What makes a nanobody better against an MmcB-related protein

The target is a DNA repair protein MmcB-related protein from Paracoccaceae, possibly a single domain of it.

Target sequence: MQDVSVSFMLNAMENPAPPASDGLPAMPGQRLARGVARFLTGLGHAPLTEFVPGGRLRVDVISISAKGEIWVIECKSSRADFTSDRKWQSYLAYCDRFFWAVGSDFPEELLPGDTGMIRADSWGAELIRMAPETRLAGARRTRLMREIARVSTRRLLALNDPMGVSGAAF

Starting nanobody: QVQLAESGGGLVQPGGSLRLSCSASGGTSDIILMGWYRQAPGKQRELVASIAAGGYGYTNYADSVKGRFTISRDNVEKRVYLEMNNLKPEDTAVYYCNAWTDDGRYWGQGTQVTVSS

Modelled complex:
């Protein structure tokens, strides 16, 4: 695997869980991400789920707005889910705005006040607090945009030609 | 700065209909979402419906109004509408137009909707 980054391999190796009996994602965080992605798409953003922007950090949702703003959204389904995430500040290096996405039963007071907040379920979301903007530096922005494009186009090809893209013979 | 003006509230019998209108002026190109919230006496303000100002026209409704209320927009006139059908006494509230922009949240003055026999 010469010349292939760890983050590229992790993005390519994504392995979605089978859906629950109601046809929705099985994991609670994936249910929130579904509603968030629907909301962001409706705003004219281009969302991408389960993205690894660098190293071994996986973001639940990253999106590009029509104006080129990069948003990262981390979905937290419970107090324990939030308190165990000791590395979330690392995601700030990969976005212009950072949001938490939580359900209606989440203790919202746990979330840092200087971050954005979205309330979501599996079908949609409500913007509760706009995240402050901290613009990405030009070099980081260029590299991040390139990786988003590479991951997105490879995932699209895998949907269109799953037998060829996964490394399997026809 | 965004300024919002509501109209269309009033008194109606149960089962009746009303149409609320909200016009936006000022820095309207910065608006990403518009919507309607309501506040009944003694209750917190709650989302009724929202609609994206751009993109594919994403809409979101409170469960209590799904199937009865319809939000729509007119981007040329910078207006948002709420069509309220099959109104119930529990829909009685002050209805507020709301807009989100990059720099914050803006509210209209509110319009009273009263559903009473």

Every reported effect rests on a computer's assessment of a modelled interface, so neither structures nor outcomes are measured. Residues are numbered sequentially along each chain, not by an antibody scheme.

The starting nanobody sits across a helical patch and a strand of the target. Its Leu33 (CDR1), Ala52 and Tyr58 (CDR2) share the patch formed by target Phe39, Gly42 and Leu43. Framework Tyr37 and Leu47 meet target Glu126, while Tyr58 and framework Asn60 hydrogen-bond to the backbone of target Ala125. In CDR3, Trp100 lies along target Leu127 to Met130 and hydrogen-bonds to the Leu127 backbone.

1. What does Y56G/D102V do to the starting design? Tyr56 in CDR2 grazes target Thr41 and Gly42, and Asp102 in CDR3 grazes target Lys67, Arg97 and Met130. Prediction: the mutant far outperforms the start in silico and is carried forward. Gly56 has no steady contact, while Val102 rests on Met130 and hydrogen-bonds through its backbone to Arg97. Binder Asp30 gains a salt bridge to target Lys67, and Ile32 and Ala52 settle against target Leu43 and Gly42, though Trp100 loses its hydrogen bond. Nonpolar valine plausibly suits methionine, but either replacement could be responsible.

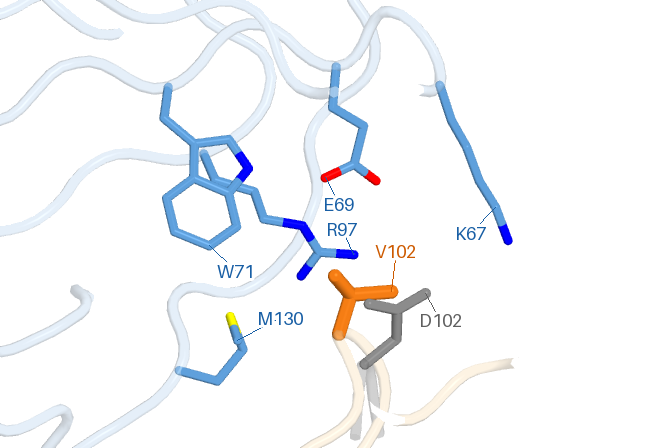
D102V near target Lys67, Arg97 and Met130, with the old side chain gray, the new one orange and target residues blue. These views use one predicted model apiece and draw its polar contacts as dashes; a bond that most other predictions lack is treated as absent in the text.

2. How does Y58Q/V102L fare? Tyr58 now covers target Arg38, Phe39, Gly42 and Gly124 and bonds to Ala125, while Val102 rests on Met130. Prediction: this mutant binds far worse in the model and is dropped. Gln58 keeps only Gly42, and the binder's Asp30 salt bridge and Ile32 contact disappear. Leu102 keeps valine's contacts and also leans on Arg97, so the missing aromatic ring is the likelier cause.

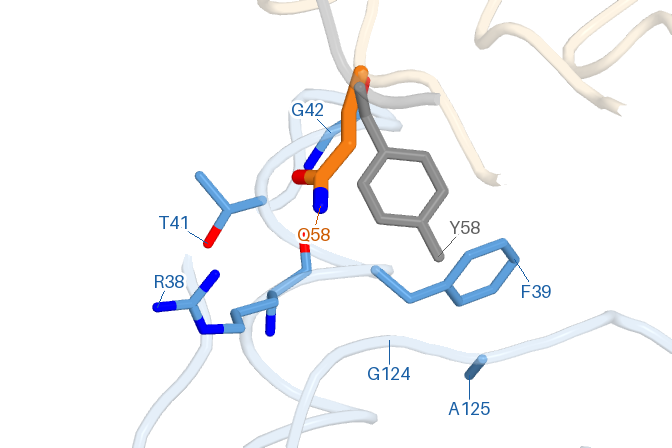
Y58Q with target Arg38, Phe39, Gly42 and Ala125.

3. What follows from G54N/G55P in CDR2? Gly54 brushes target Gly42, and Gly55 has no steady partner. Prediction: the pair destabilizes the complex and is not kept. Asn54 reaches target Leu43 and Pro55 makes no lasting contact, while binder Ile32 and Ala52 lose their hold on the helix. Replacing two flexible glycines may restrict the loop's fit.

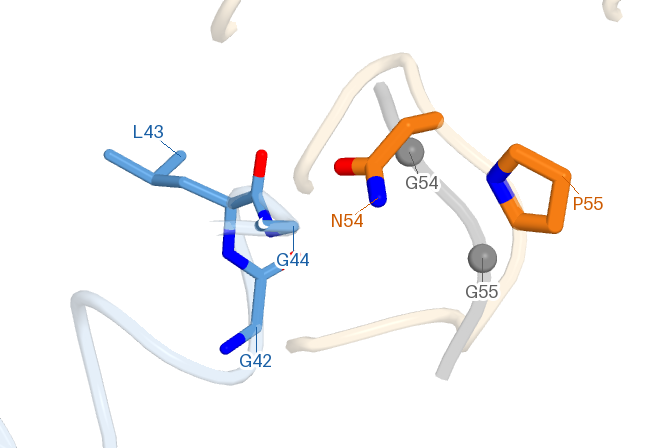
G54N/G55P beside target Gly42, Leu43 and Gly44.

4. What about G54A alone? It adds a methyl group where glycine brushes target Gly42. Prediction: it underperforms the best design so far and is set aside. Ala54 still only grazes Gly42. Binder Leu33 gains target Leu127 and Tyr58 gains a backbone bond to Gly42, but Tyr58 leaves Arg38, and Ile32 and Ala52 lose their helix contacts. The methyl seems to shift the fit in this design.

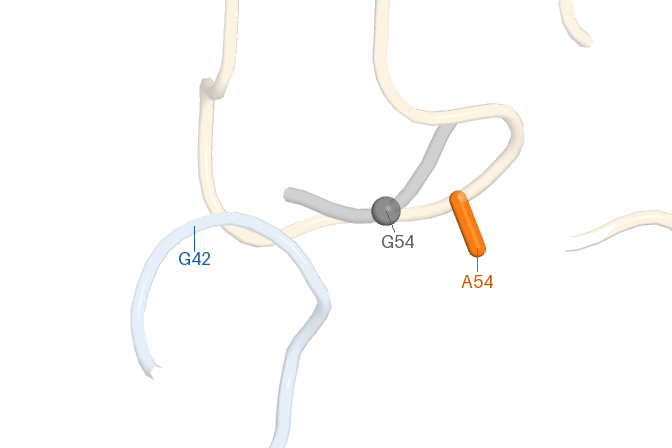
G54A next to target Gly42.

5. How does the complex respond to L33F/G55K? Leu33 sits against target Phe39 and Leu43, whereas Gly55 has no regular contact. Prediction: binding is far worse, and the mutant is discarded. The model cannot place it reliably, so new contacts are unknown. Phenylalanine might crowd the patch, or lysine might disturb CDR2.

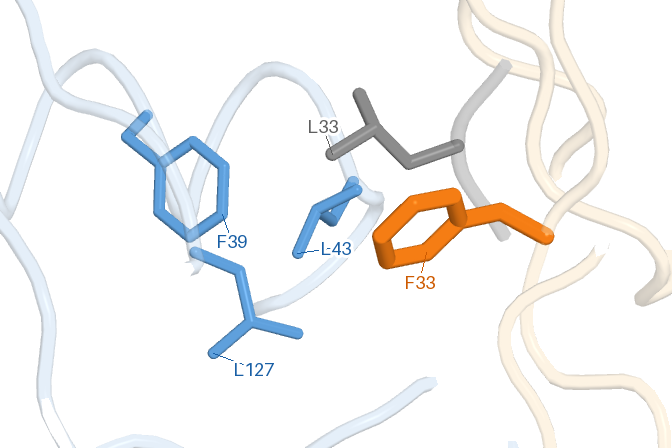
L33F with target Phe39, Leu43 and Leu127.

6. What is the effect of L33I/Y58L? Both original residues touch target Phe39, and Tyr58 also bonds to the Ala125 backbone. Prediction: the mutant falls far behind in silico and is dropped. Its placement is uncertain. Leucine lacks tyrosine's ring and hydroxyl, and isoleucine branches earlier than leucine, so nonpolar character alone may not suffice.

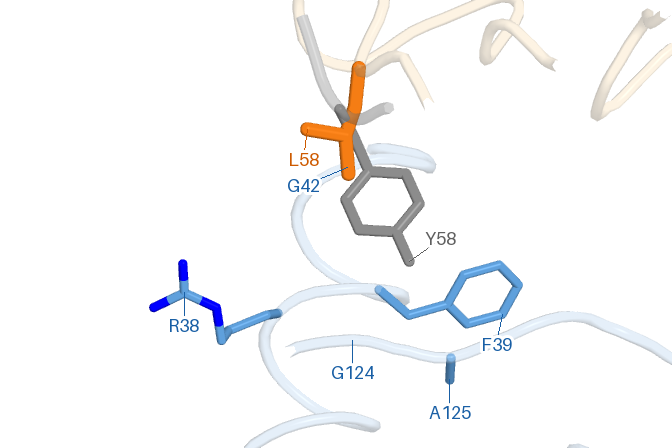
Y58L with target Arg38, Phe39, Gly42 and Ala125.

7. What does G104S do? Gly104 in CDR3 has no steady contact with the target. Prediction: the mutant binds better in the model and becomes the best design so far. Ser104 has no steady contact either, and binder Tyr58 loses target Gly124. The contacts do not explain the gain, though serine might steady the loop.

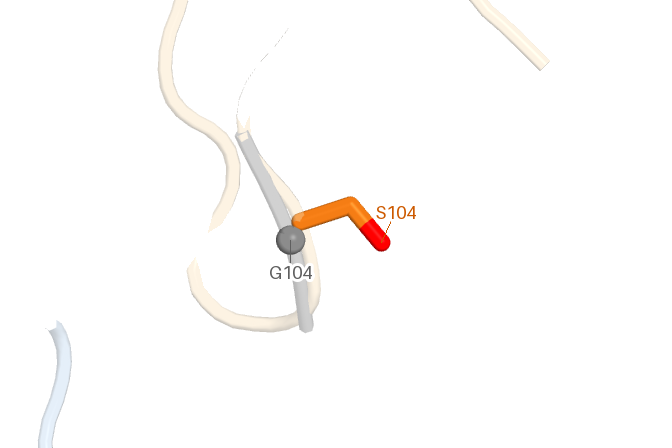
G104S, with no target residue close enough to be drawn.

8. How does T101D compare? Thr101 in CDR3 lightly touches target Met130. Prediction: the complex is destabilized, so threonine stays. Asp101 touches Met130 just as lightly, and binder Tyr58 regains target Gly124. Contacts offer little explanation, but a charge beside methionine may be unfavorable.

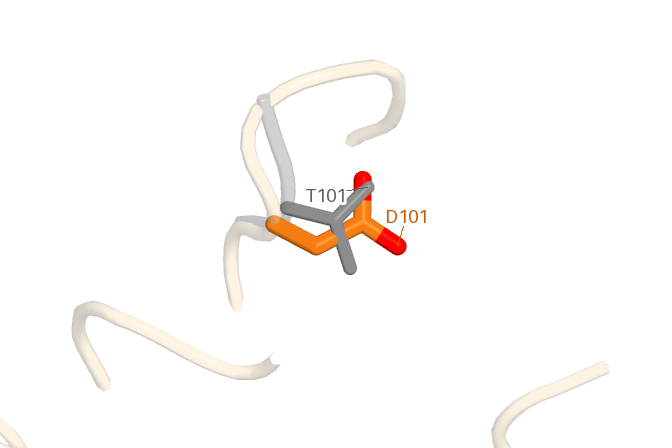
T101D, with no target residue near enough to be shown.

9. What does G54A do with Ser104 present? Gly54 still brushes target Gly42. Prediction: binding is about the same, and glycine is retained. Ala54 skims target Gly42, Leu43 and Gly44 without a firm contact. The cost of alanine apparently depends on the surrounding design, and it helps in neither case.

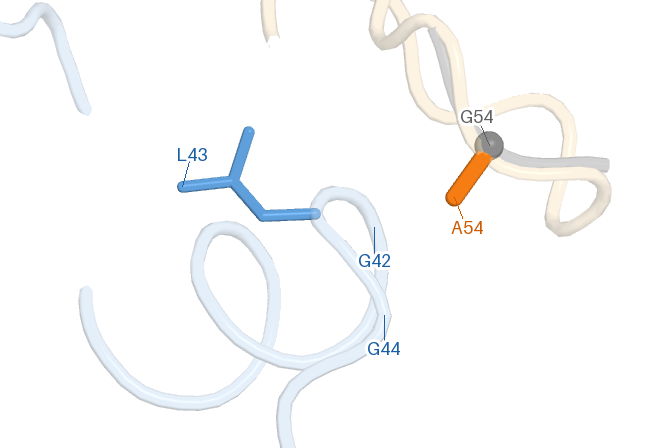
G54A beside target Gly42, Leu43 and Gly44.

10. Where does A52G/A53N lead? In CDR2, Ala52 rests against target Gly42, and Ala53 has no steady partner. Prediction: the mutant outperforms the best design so far, and both replacements are carried forward. Gly52 only grazes Gly42, but binder Asn53 and Gly54 each form a backbone-to-backbone hydrogen bond with it, and Tyr58 regains target Gly124. The loop probably fits the helix end more closely, although neither replacement is tested alone.

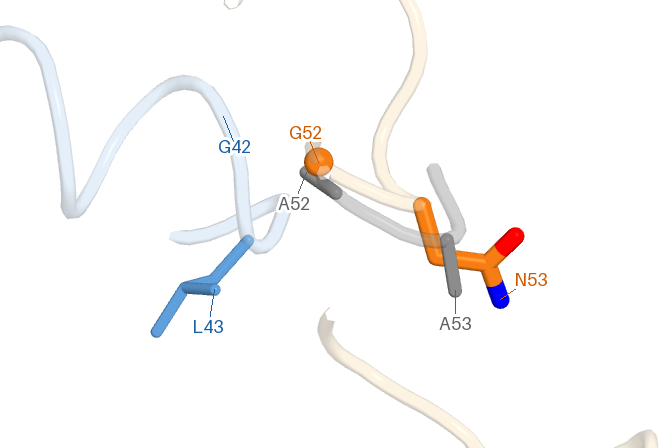
A52G/A53N near target Gly42 and Leu43.

11. What happens with G52A/R105N? Gly52 grazes target Gly42, and Arg105 in CDR3 grazes target Leu127 and Ile128. Prediction: the mutant is expected to bind far worse and is rejected. The nanobody docks differently, with Ala52 against target Glu126 and Asn105 without a steady contact. The restored methyl may disturb CDR2, or arginine may matter more than its light contacts suggest.

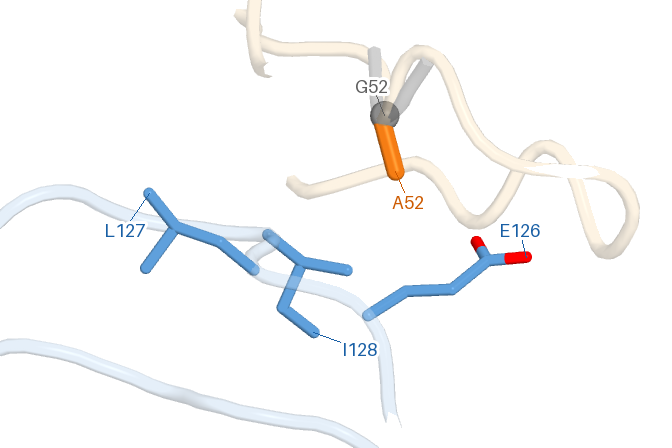
G52A with target Glu126, Leu127 and Ile128, the old binder laid onto the new pose.

12. What comes of D30H/Y58K? Asp30 in CDR1 pairs with target Lys67, and Tyr58 spans target Arg38, Phe39, Gly42, Gly124 and Ala125. Prediction: the pair greatly destabilizes the complex and is dropped. No dependable pose emerges. Histidine removes the salt bridge's negative charge, and lysine would put a positive charge near Arg38, so either could hurt.

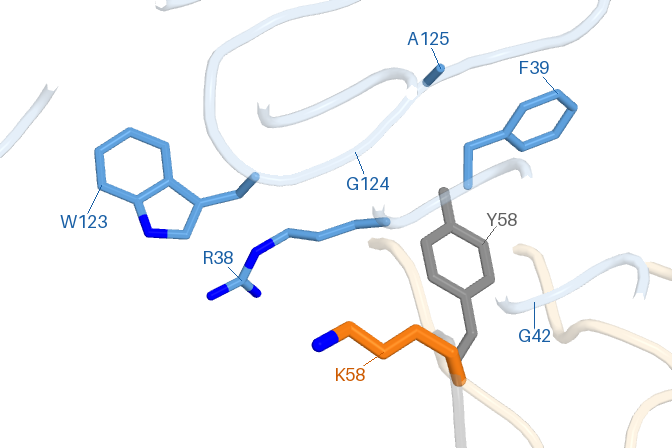
Y58K with target Arg38, Phe39, Gly42 and Ala125, the mutant laid onto the earlier design's pose.

13. How does I32F/G54N perform? Ile32 in CDR1 leans on target Leu43, and Gly54 shares a backbone bond with target Gly42. Prediction: it underperforms by a wide margin and is not kept. Phe32 touches target Leu43, Leu127 and Met130, while Asn54 bonds to the Thr41 and Gly42 backbones and contacts Gly42 through Gly44. These added contacts do not explain the loss, though the extra bulk may strain the fit.

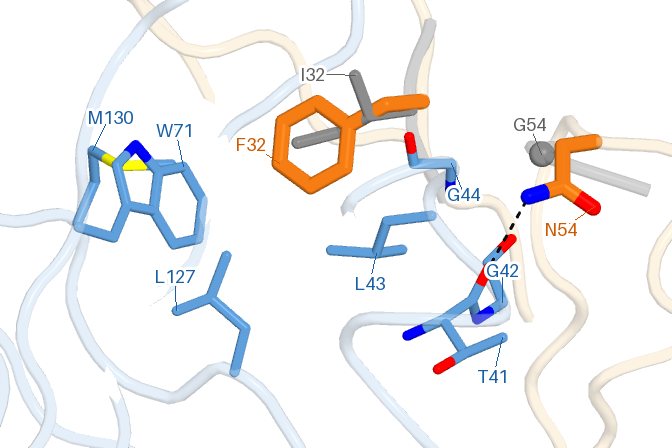
I32F/G54N with target Thr41, Gly42, Leu43, Leu127 and Met130.

14. What does W100V/V102E do in CDR3? Trp100 covers target Leu127, Ile128 and Met130, and Val102 also meets Met130. Prediction: computed binding is far worse, and both original residues stay. The model finds no trustworthy placement. Shrinking tryptophan and adding a charge probably remove much of the nonpolar cover for this surface.

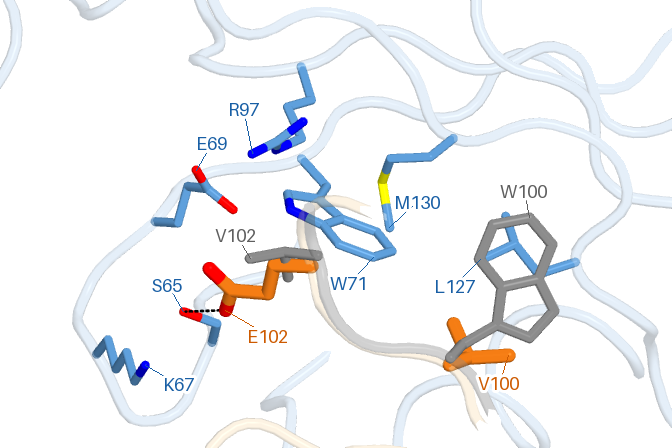
W100V/V102E with target Arg97, Leu127 and Met130.

15. How does G54M/D103S turn out? Gly54 bonds to the backbone of target Gly42, and Asp103 in CDR3 lightly touches target Arg97. Prediction: a large destabilization rules this mutant out. The pose changes, with Met54 against target Phe39 and Glu126, its backbone bonded to Glu126, and Ser103 against target Lys67. Methionine may be too big for the earlier fit, though the lost charge could also contribute.

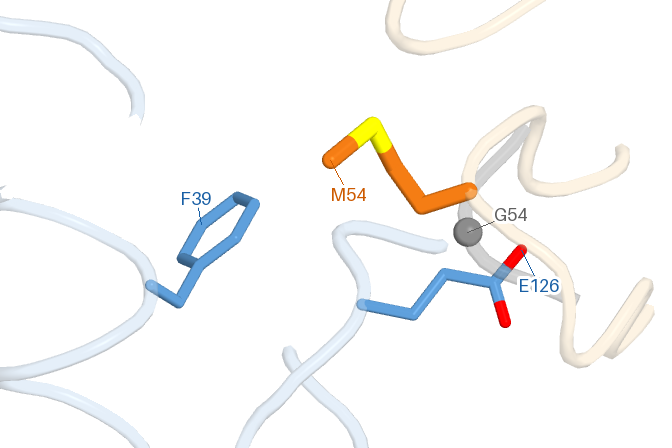
G54M with target Phe39 and Glu126, the old binder laid onto the new pose.

16. What results from V102L/R105D? Val102 rests on target Met130, and Arg105 skims target Leu127 and Ile128. Prediction: the mutant fares far worse in silico and is discarded. In a different pose, Leu102 meets target Leu43 and His45, and Asp105 has no steady partner. Both mutants that replace Arg105 dock differently, which hints at a role for it without isolating one.

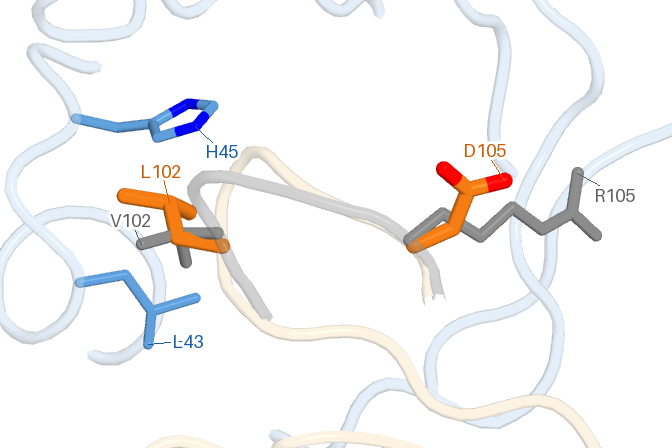
V102L/R105D with target Leu43 and His45, the old binder laid onto the new pose.

The best design overall is mutant 10, carrying A52G/A53N/Y56G/D102V/G104S. It is predicted to bind far better than the start, with a confidently modelled interface.

Final nanobody: QVQLAESGGGLVQPGGSLRLSCSASGGTSDIILMGWYRQAPGKQRELVASIGNGGGGYTNYADSVKGRFTISRDNVEKRVYLEMNNLKPEDTAVYYCNAWTVDSRYWGQGTQVTVSS

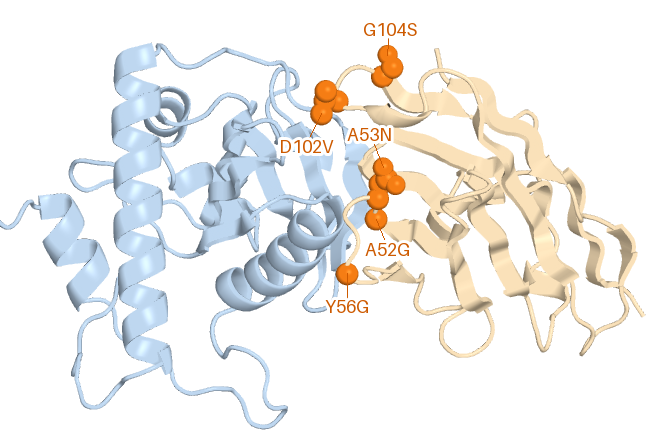
The final complex, with the target pale blue, the binder pale orange and side chains that differ from the start as orange spheres.

Against this target, the predictions favor covering two nonpolar patches. Binder Ile32, Leu33 and aromatic Tyr58 cover the one around target Phe39 and Leu43, while large Trp100 and compact Val102 cover the one from Leu127 to Met130. Polar contacts complete the interface: acidic Asp30 pairs with target Lys67, Tyr37 bonds to Glu126 with Leu47 alongside, and Tyr58 and Asn60 bond to the Ala125 backbone. A glycine-rich CDR2 with Asn53 is favored for backbone bonding to target Gly42, as is serine at binder position 104, for unclear reasons.

The predictions discourage aspartate at binder position 101 and show no benefit from enlarging Gly54. They also warn against added bulk at 32 or 33 and against replacing Tyr58, Trp100, Val102 or Arg105, although that evidence comes only from paired replacements.